# Designing a minibinder against a Marinococcus regulator

The target is a helix-turn-helix transcriptional regulator from Marinococcus, possibly just one domain of it.

Target sequence: MPQQLYDSRCDQPLVAMFMQYVDDNIQHRLAVPQLAEALETKPYILSQVVNTSLGQTIPGYIRKRRMEVAARLLVETDYSIRAIAKRLRFNGQDYFTAQFRIHQGLSPSAYRHAYQS

Starting binder: EEEPESPEDKELARIMFNLFQEAREAMLAEPDNNSGPGDDFTVDDYIAMLEMLKKDFGDNPDIKRMADSILERLRRKRR

Predicted structure:
Amino acid sequence: MPQQLYDSRCDQPLVAMFMQYVDDNIQHRLAVPQLAEALETKPYILSQVVNTSLGQTIPGYIRKRRMEVAARLLVETDYSIRAIAKRLRFNGQDYFTAQFRIHQGLSPSAYRHAYQS
Amino acid sequence: EEEPESPEDKELARIMFNLFQEAREAMLAEPDNNSGPGDDFTVDDYIAMLEMLKKDFGDNPDIKRMADSILERLRRKRR
């Protein structure tokens, strides 16, 4: 995977601030209008910058990060699959399970079984 | 759908298409007890983003036409 290019003094500060803001707020509402307001930019500008720099949409990036956090919670806690999905703001276990399988290769329960030991 | 001519217009079209695909995914995950990406990513937010983009770039007829087409499809299928 190519490394993100930090090119000039101002080329990447918006992306870096976006990534930090997402990580700091991963369990809270991260709607694109709120993100753009917090980062003092327009929503489609933020979307364009994230897409250009990270190759992802804003929802796609956040979903990926939430799946990575979910994987950690499955290994490190005994929270139910439903509780993890709710904690990471998914509207239910079915969507969460499908997305987790896409990102991690296993269902959440299989992942926990394989790695929590 | 007609391909934009400039590199900047191609990038904007790609962003609009990606936003449209994400909004369609949200609509296909129809509200039920166990489905959907949650409240963070609503079709209404995508509509608002496309409206803002159209307002800022609407002088370009290719961008306006593409945004209007996508917005019409999203609004027709929002429910």

All structures and outcomes here are computed predictions, not measurements.

## Step 1

Is the M49I+M52E variant predicted to outperform the starting design at binding?

Result: Yes, it is. In binder helix 2, I49 keeps methionine's contacts with target V32 and P43 and adds Y44. E52 still touches target Y44 but leaves K42 and P43. Branched isoleucine may fit this nonpolar patch better, though neither mutation is tested alone. The variant becomes the parent, the best design so far, on which further mutations are made.

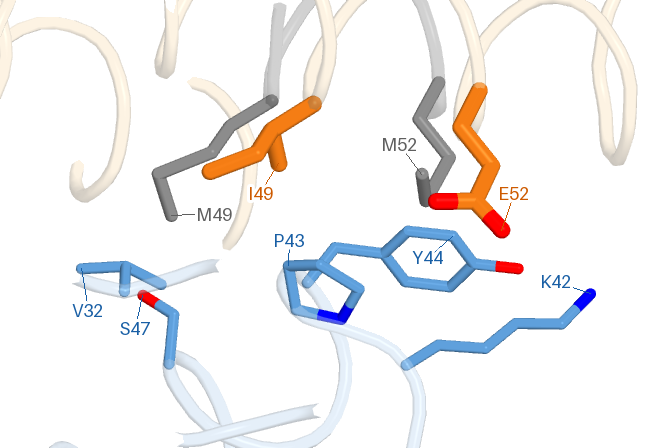
M49I+M52E near target V32, K42, P43 and Y44, with old side chains gray, new ones orange and target residues blue. Only one of the repeated predictions is pictured each time, with dashes for its possible hydrogen bonds; the text goes by what most predictions agree on, which may be fewer bonds.

## Step 2

Would D32A+P37D hurt how the binder sticks to the target?

Result: No, little effect is predicted, so the parent stays. Binder loop position 32 has no lasting target contact either way. Position 37 trades target Y95 for F90, exchanging one aromatic neighbor for another.

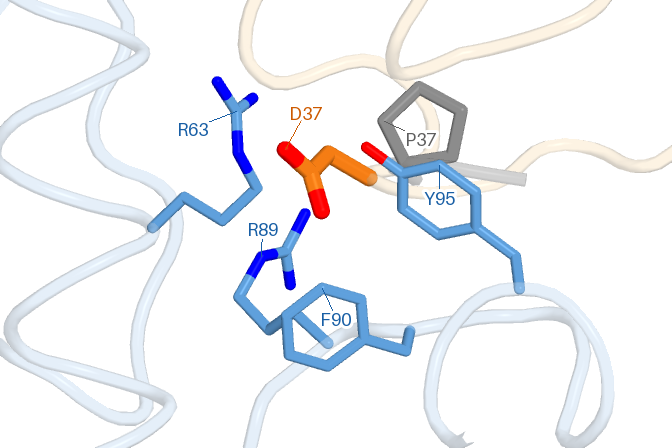
P37D near target F90 and Y95.

## Step 3

Does E8F+L19S reduce the binder's predicted affinity?

Result: Yes, sharply, and the pair is dropped. In binder helix 1, F8 reaches target Y6, but binder E11 loses its packing against target L5 and Q48. L19 grazes target Y44 and S47, while serine grazes only S47. Lost nonpolar bulk or a displaced helix could be responsible.

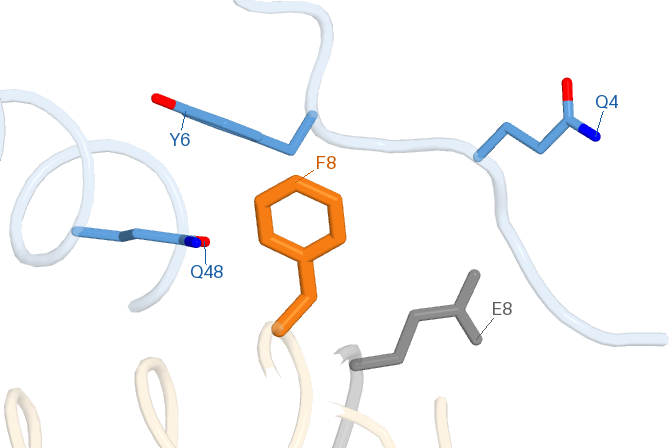
E8F near target Q4, Y6 and Q48.

## Step 4

Does D45Q hurt binding?

Result: No, predicted binding is essentially unchanged, and the parent is kept. Both side chains rest against target P33 from binder helix 2, suggesting that this position does not need a negative charge.

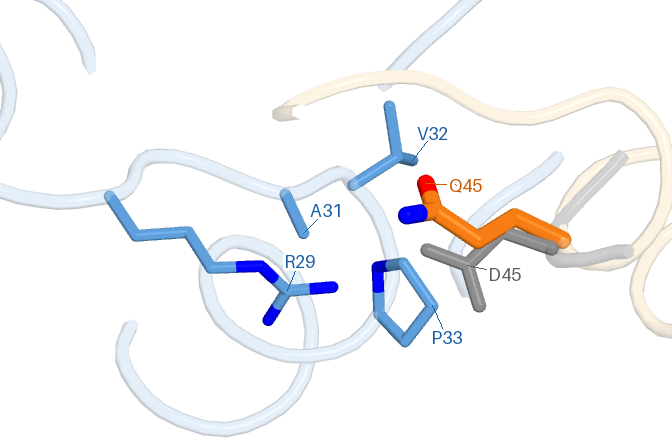
D45Q near target R29 and P33.

## Step 5

After E11L, is the binder expected to attach better than before?

Result: Yes, and the mutation is carried forward. In binder helix 1, leucine gives up glutamate's hydrogen bond to target Q48 but still lies against L5 and Q48. A nonpolar side chain probably suits the target's leucine better. Elsewhere, binder E52 gains a salt bridge to target K42.

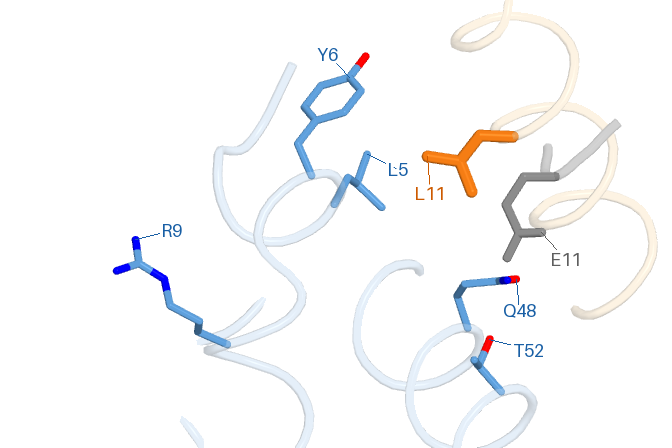
E11L near target L5 and Q48.

## Step 6

Does R14H+E25K outperform the parent at binding?

Result: No, it is predicted to do far worse and is discarded. In binder helix 1, position 14 only brushes target Q48 either way. E25 hydrogen-bonds to target T57 and forms a salt bridge with R63, whereas K25 holds no stable contact. Reversing the charge beside an arginine is the likelier cause.

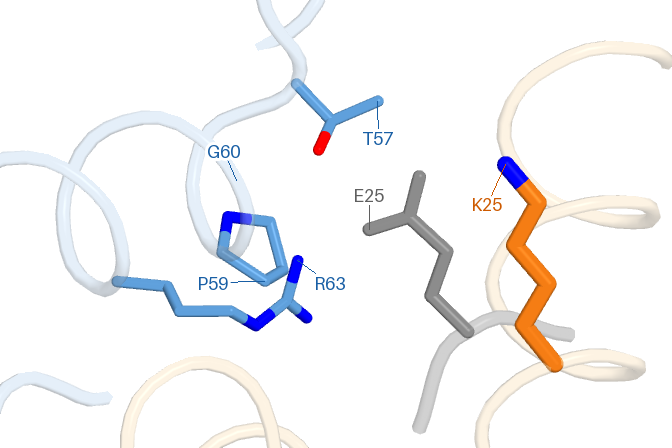
E25K near target T57 and R63.

## Step 7

Would E22K+E25L weaken the binder's hold on the target?

Result: Yes, a large loss is predicted, so the parent stays. In its helix 1, E22 hydrogen-bonds to target S47 and the I58 backbone, while E25 engages target T57 and R63. Neither new side chain can accept hydrogen bonds, which may matter, but the variant cannot be placed reliably and its contacts are unknown.

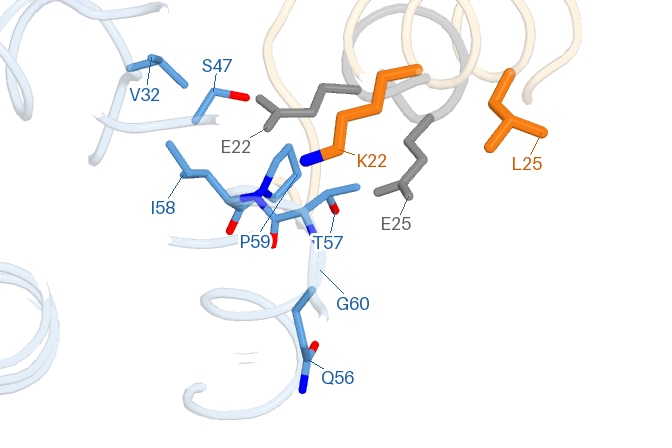
E22K+E25L laid onto the parent's pose, near target S47, T57 and I58.

## Step 8

Does N18A+D40R lower affinity for the target?

Result: No, predicted affinity stays about level, and the parent remains. In binder helix 1, A18 loses a hydrogen bond to target Q48 but keeps N51 and adds S47. In the binder loop, R40 forfeits aspartate's salt bridges to target R66 and R89 and its hydrogen bond to the L30 backbone. New helix 1 packing might compensate, but the contacts do not clearly explain this tolerance.

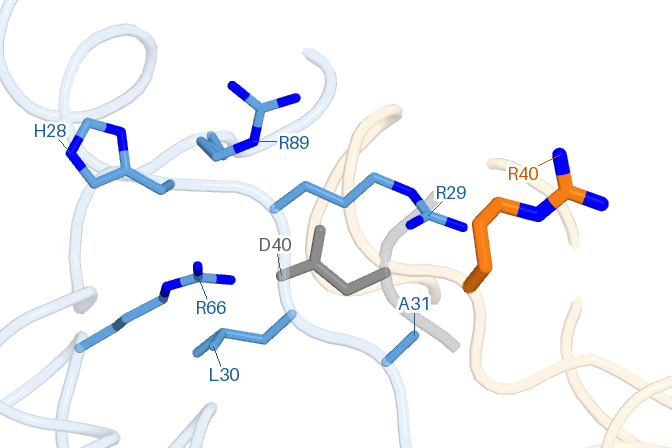
D40R near target L30, R66 and R89.

## Step 9

Does E30L+P37Q harm binding?

Result: No, modelled binding hardly changes, and neither mutation is kept. Binder loop position 30 has no steady partner before or after. Q37 loses proline's contact with target Y95 and only skims N91, so that packing appears dispensable.

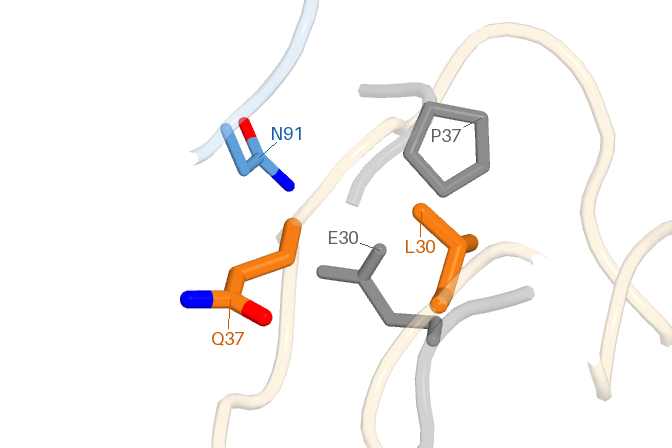
E30L+P37Q with target N91, the parent laid onto the variant's pose.

## Step 10

With P37D alone, does the binder attach better?

Result: No, it is expected to attach about as before, so proline stays. From the binder loop, D37 touches target F90 and Y95 and forms a salt bridge with R63. However, binder S35 loses hydrogen bonds to the target backbone at N91 and Y95, possibly cancelling the gain.

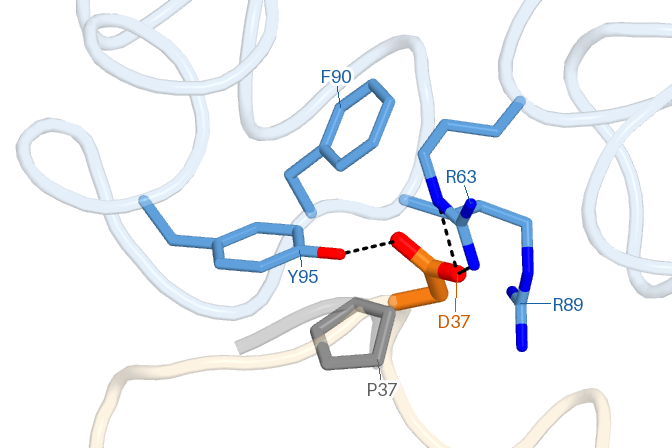
P37D near target R63, F90 and Y95.

## Step 11

Does the D40S+D56K variant bind better than the parent?

Result: No, its predicted binding is much worse, and it is rejected. Binder S40 loses the salt bridges to target R66 and R89. In binder helix 2, D56 pairs with target K42 and hydrogen-bonds to Y44, whereas K56 puts a like charge beside K42. Since step 8 tolerates losing D40, D56K is the stronger suspect, though it is not tested alone.

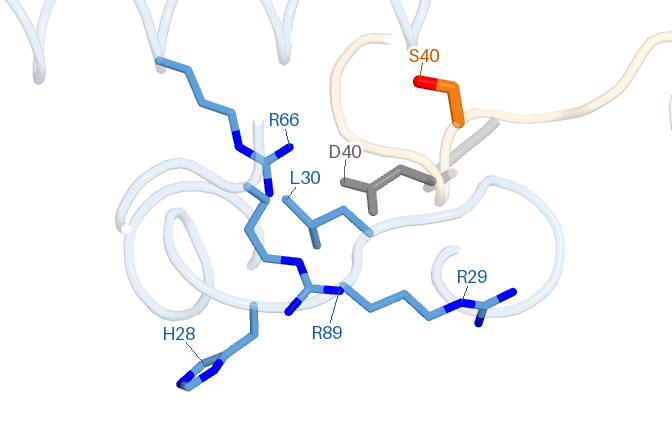
D40S near target L30, R66 and R89.

## Step 12

Would N18A+L53F hurt how the binder sticks?

Result: No, it is predicted to help, and this variant becomes the parent. Binder A18 again sits against target S47 and N51, while binder R14 and F17 gain contacts with target Q48 and N51, respectively. In binder helix 2, F53 replaces leucine against target Y44. Closer helix packing and aromatic contact may both contribute, but their effects cannot be separated.

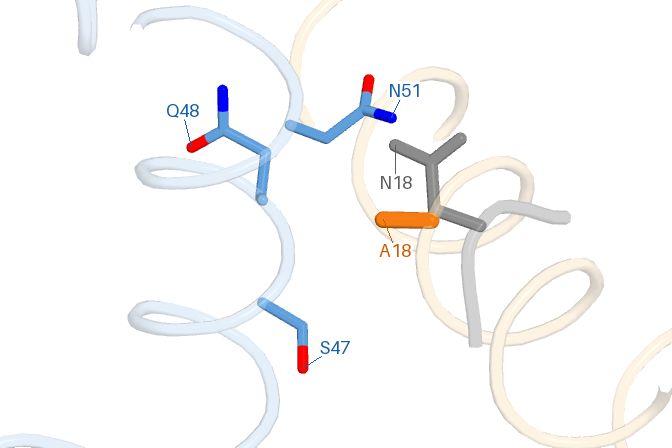
N18A near target S47, Q48 and N51.

## Step 13

Does E8N+E22D reduce the binder's affinity?

Result: Yes, computed affinity falls, so the parent stands. In binder helix 1, N8 loses glutamate's contact with target Y6, and neighboring P7 loses it too. Binder D22 retains both hydrogen bonds but no longer packs against target I58. Either the shorter acid or the looser helix end could account for the decline.

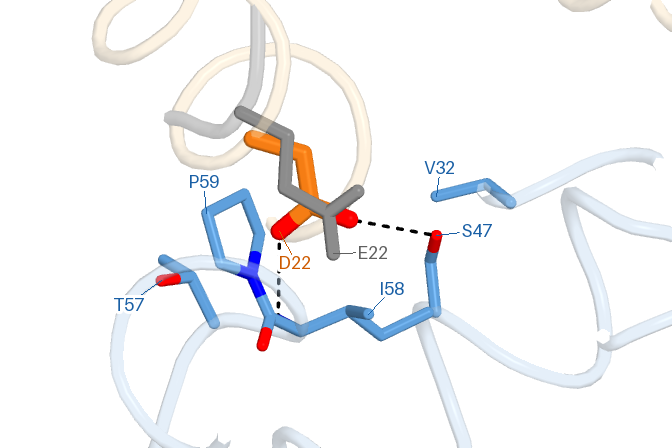
E22D near target S47, T57, I58 and P59.

## Step 14

Does E22T+P37G impair binding?

Result: Yes, predicted binding drops steeply, and the pair is set aside. Binder T22 touches only target P59, losing the hydrogen bonds to S47 and the I58 backbone. G37 makes only glancing contacts. Other replacements for binder P37 are tolerated, which points toward E22T, although glycine could also loosen the loop.

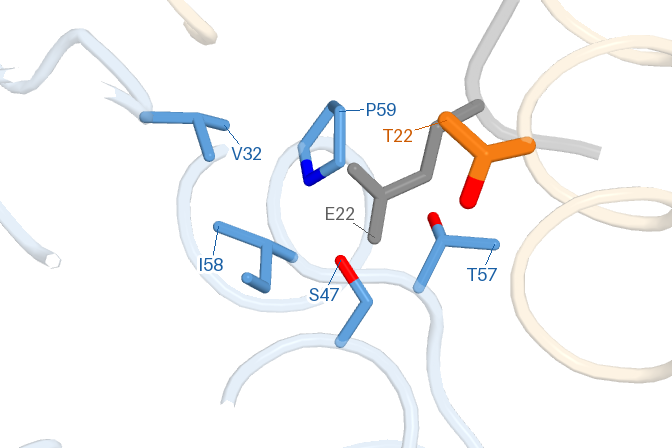
E22T near target S47, I58 and P59.

## Step 15

After I15Q+I49F, does the binder attach more firmly?

Result: No, it is predicted to attach far less well, so both isoleucines stay. In the parent, I15 lies against target Y44 and Q48, and I49 against target V32, P33, P43 and Y44. Glutamine may be too polar or phenylalanine too bulky, but the variant has no dependable modelled position to confirm either idea.

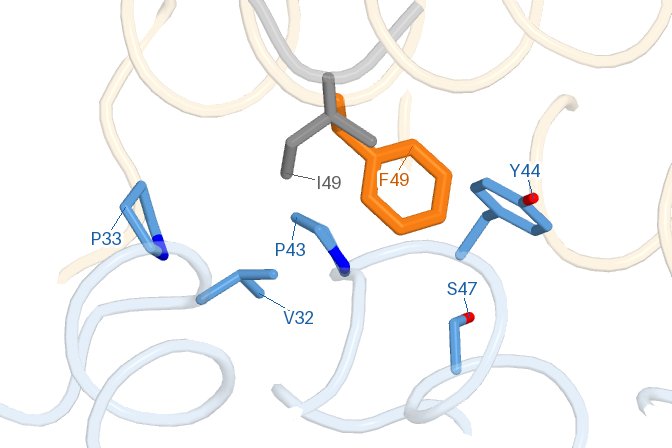
I49F near target V32, P33, P43 and Y44.

## Step 16

Does L11V+I15P outperform the parent at binding?

Result: No, it is predicted to fall far short and is not kept. In binder helix 1, the shorter V11 loses target L5 and Q48, while P15 keeps target Q48 but loses Y44. Binder P7, R14 and F17 also lose contacts, consistent with proline distorting the helix.

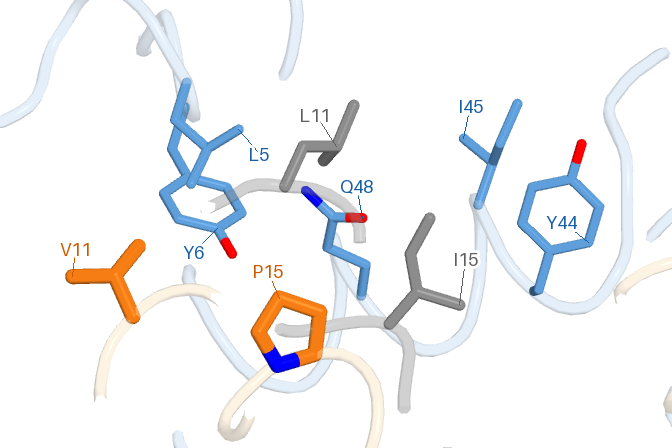
L11V+I15P near target L5, Y44 and Q48.

## The best design

The design from step 12 is best overall. It carries E11L+N18A+M49I+M52E+L53F and is predicted to bind far better than the start, with a confidently modelled interface.

Final sequence: EEEPESPEDKLLARIMFALFQEAREAMLAEPDNNSGPGDDFTVDDYIAILEEFKKDFGDNPDIKRMADSILERLRRKRR

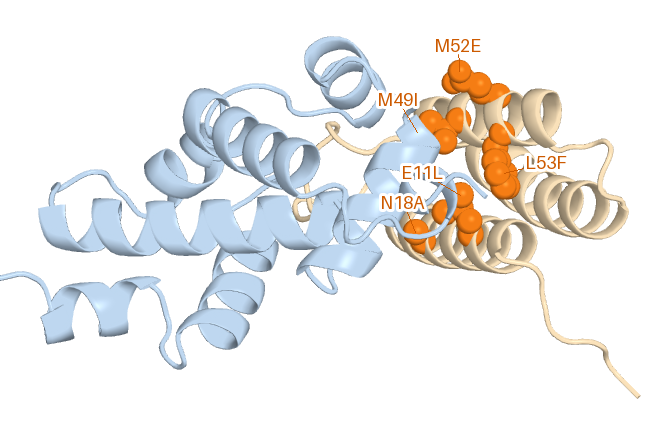
The final complex, with the target pale blue, the binder pale orange and mutated side chains as orange spheres.

## What this target wants

Along binder helix 1, the predictions favor nonpolar L11 against target L5, I15 against target Y44 and Q48, and small A18 against target S47 and N51. They also favor two glutamates: E22 to reach target S47 and the I58 backbone, and E25 near target T57 and R63.

On binder helix 2, they favor surrounding target Y44 with aliphatic I49 and aromatic F53, while acidic E52 and D56 pair with target K42. Of all these preferences, only L11 rests on a single mutation; the rest are inferred from pairs.

The binder loop contacts target R89, N91 and Y95, but some replacements at binder positions 37 and 40 are tolerated, as is D45Q. The paired results suggest avoiding lysine at binder positions 22, 25 and 56, shorter side chains at 22, proline or polar residues at 15, an aromatic ring at 49, and the combination E8F+L19S.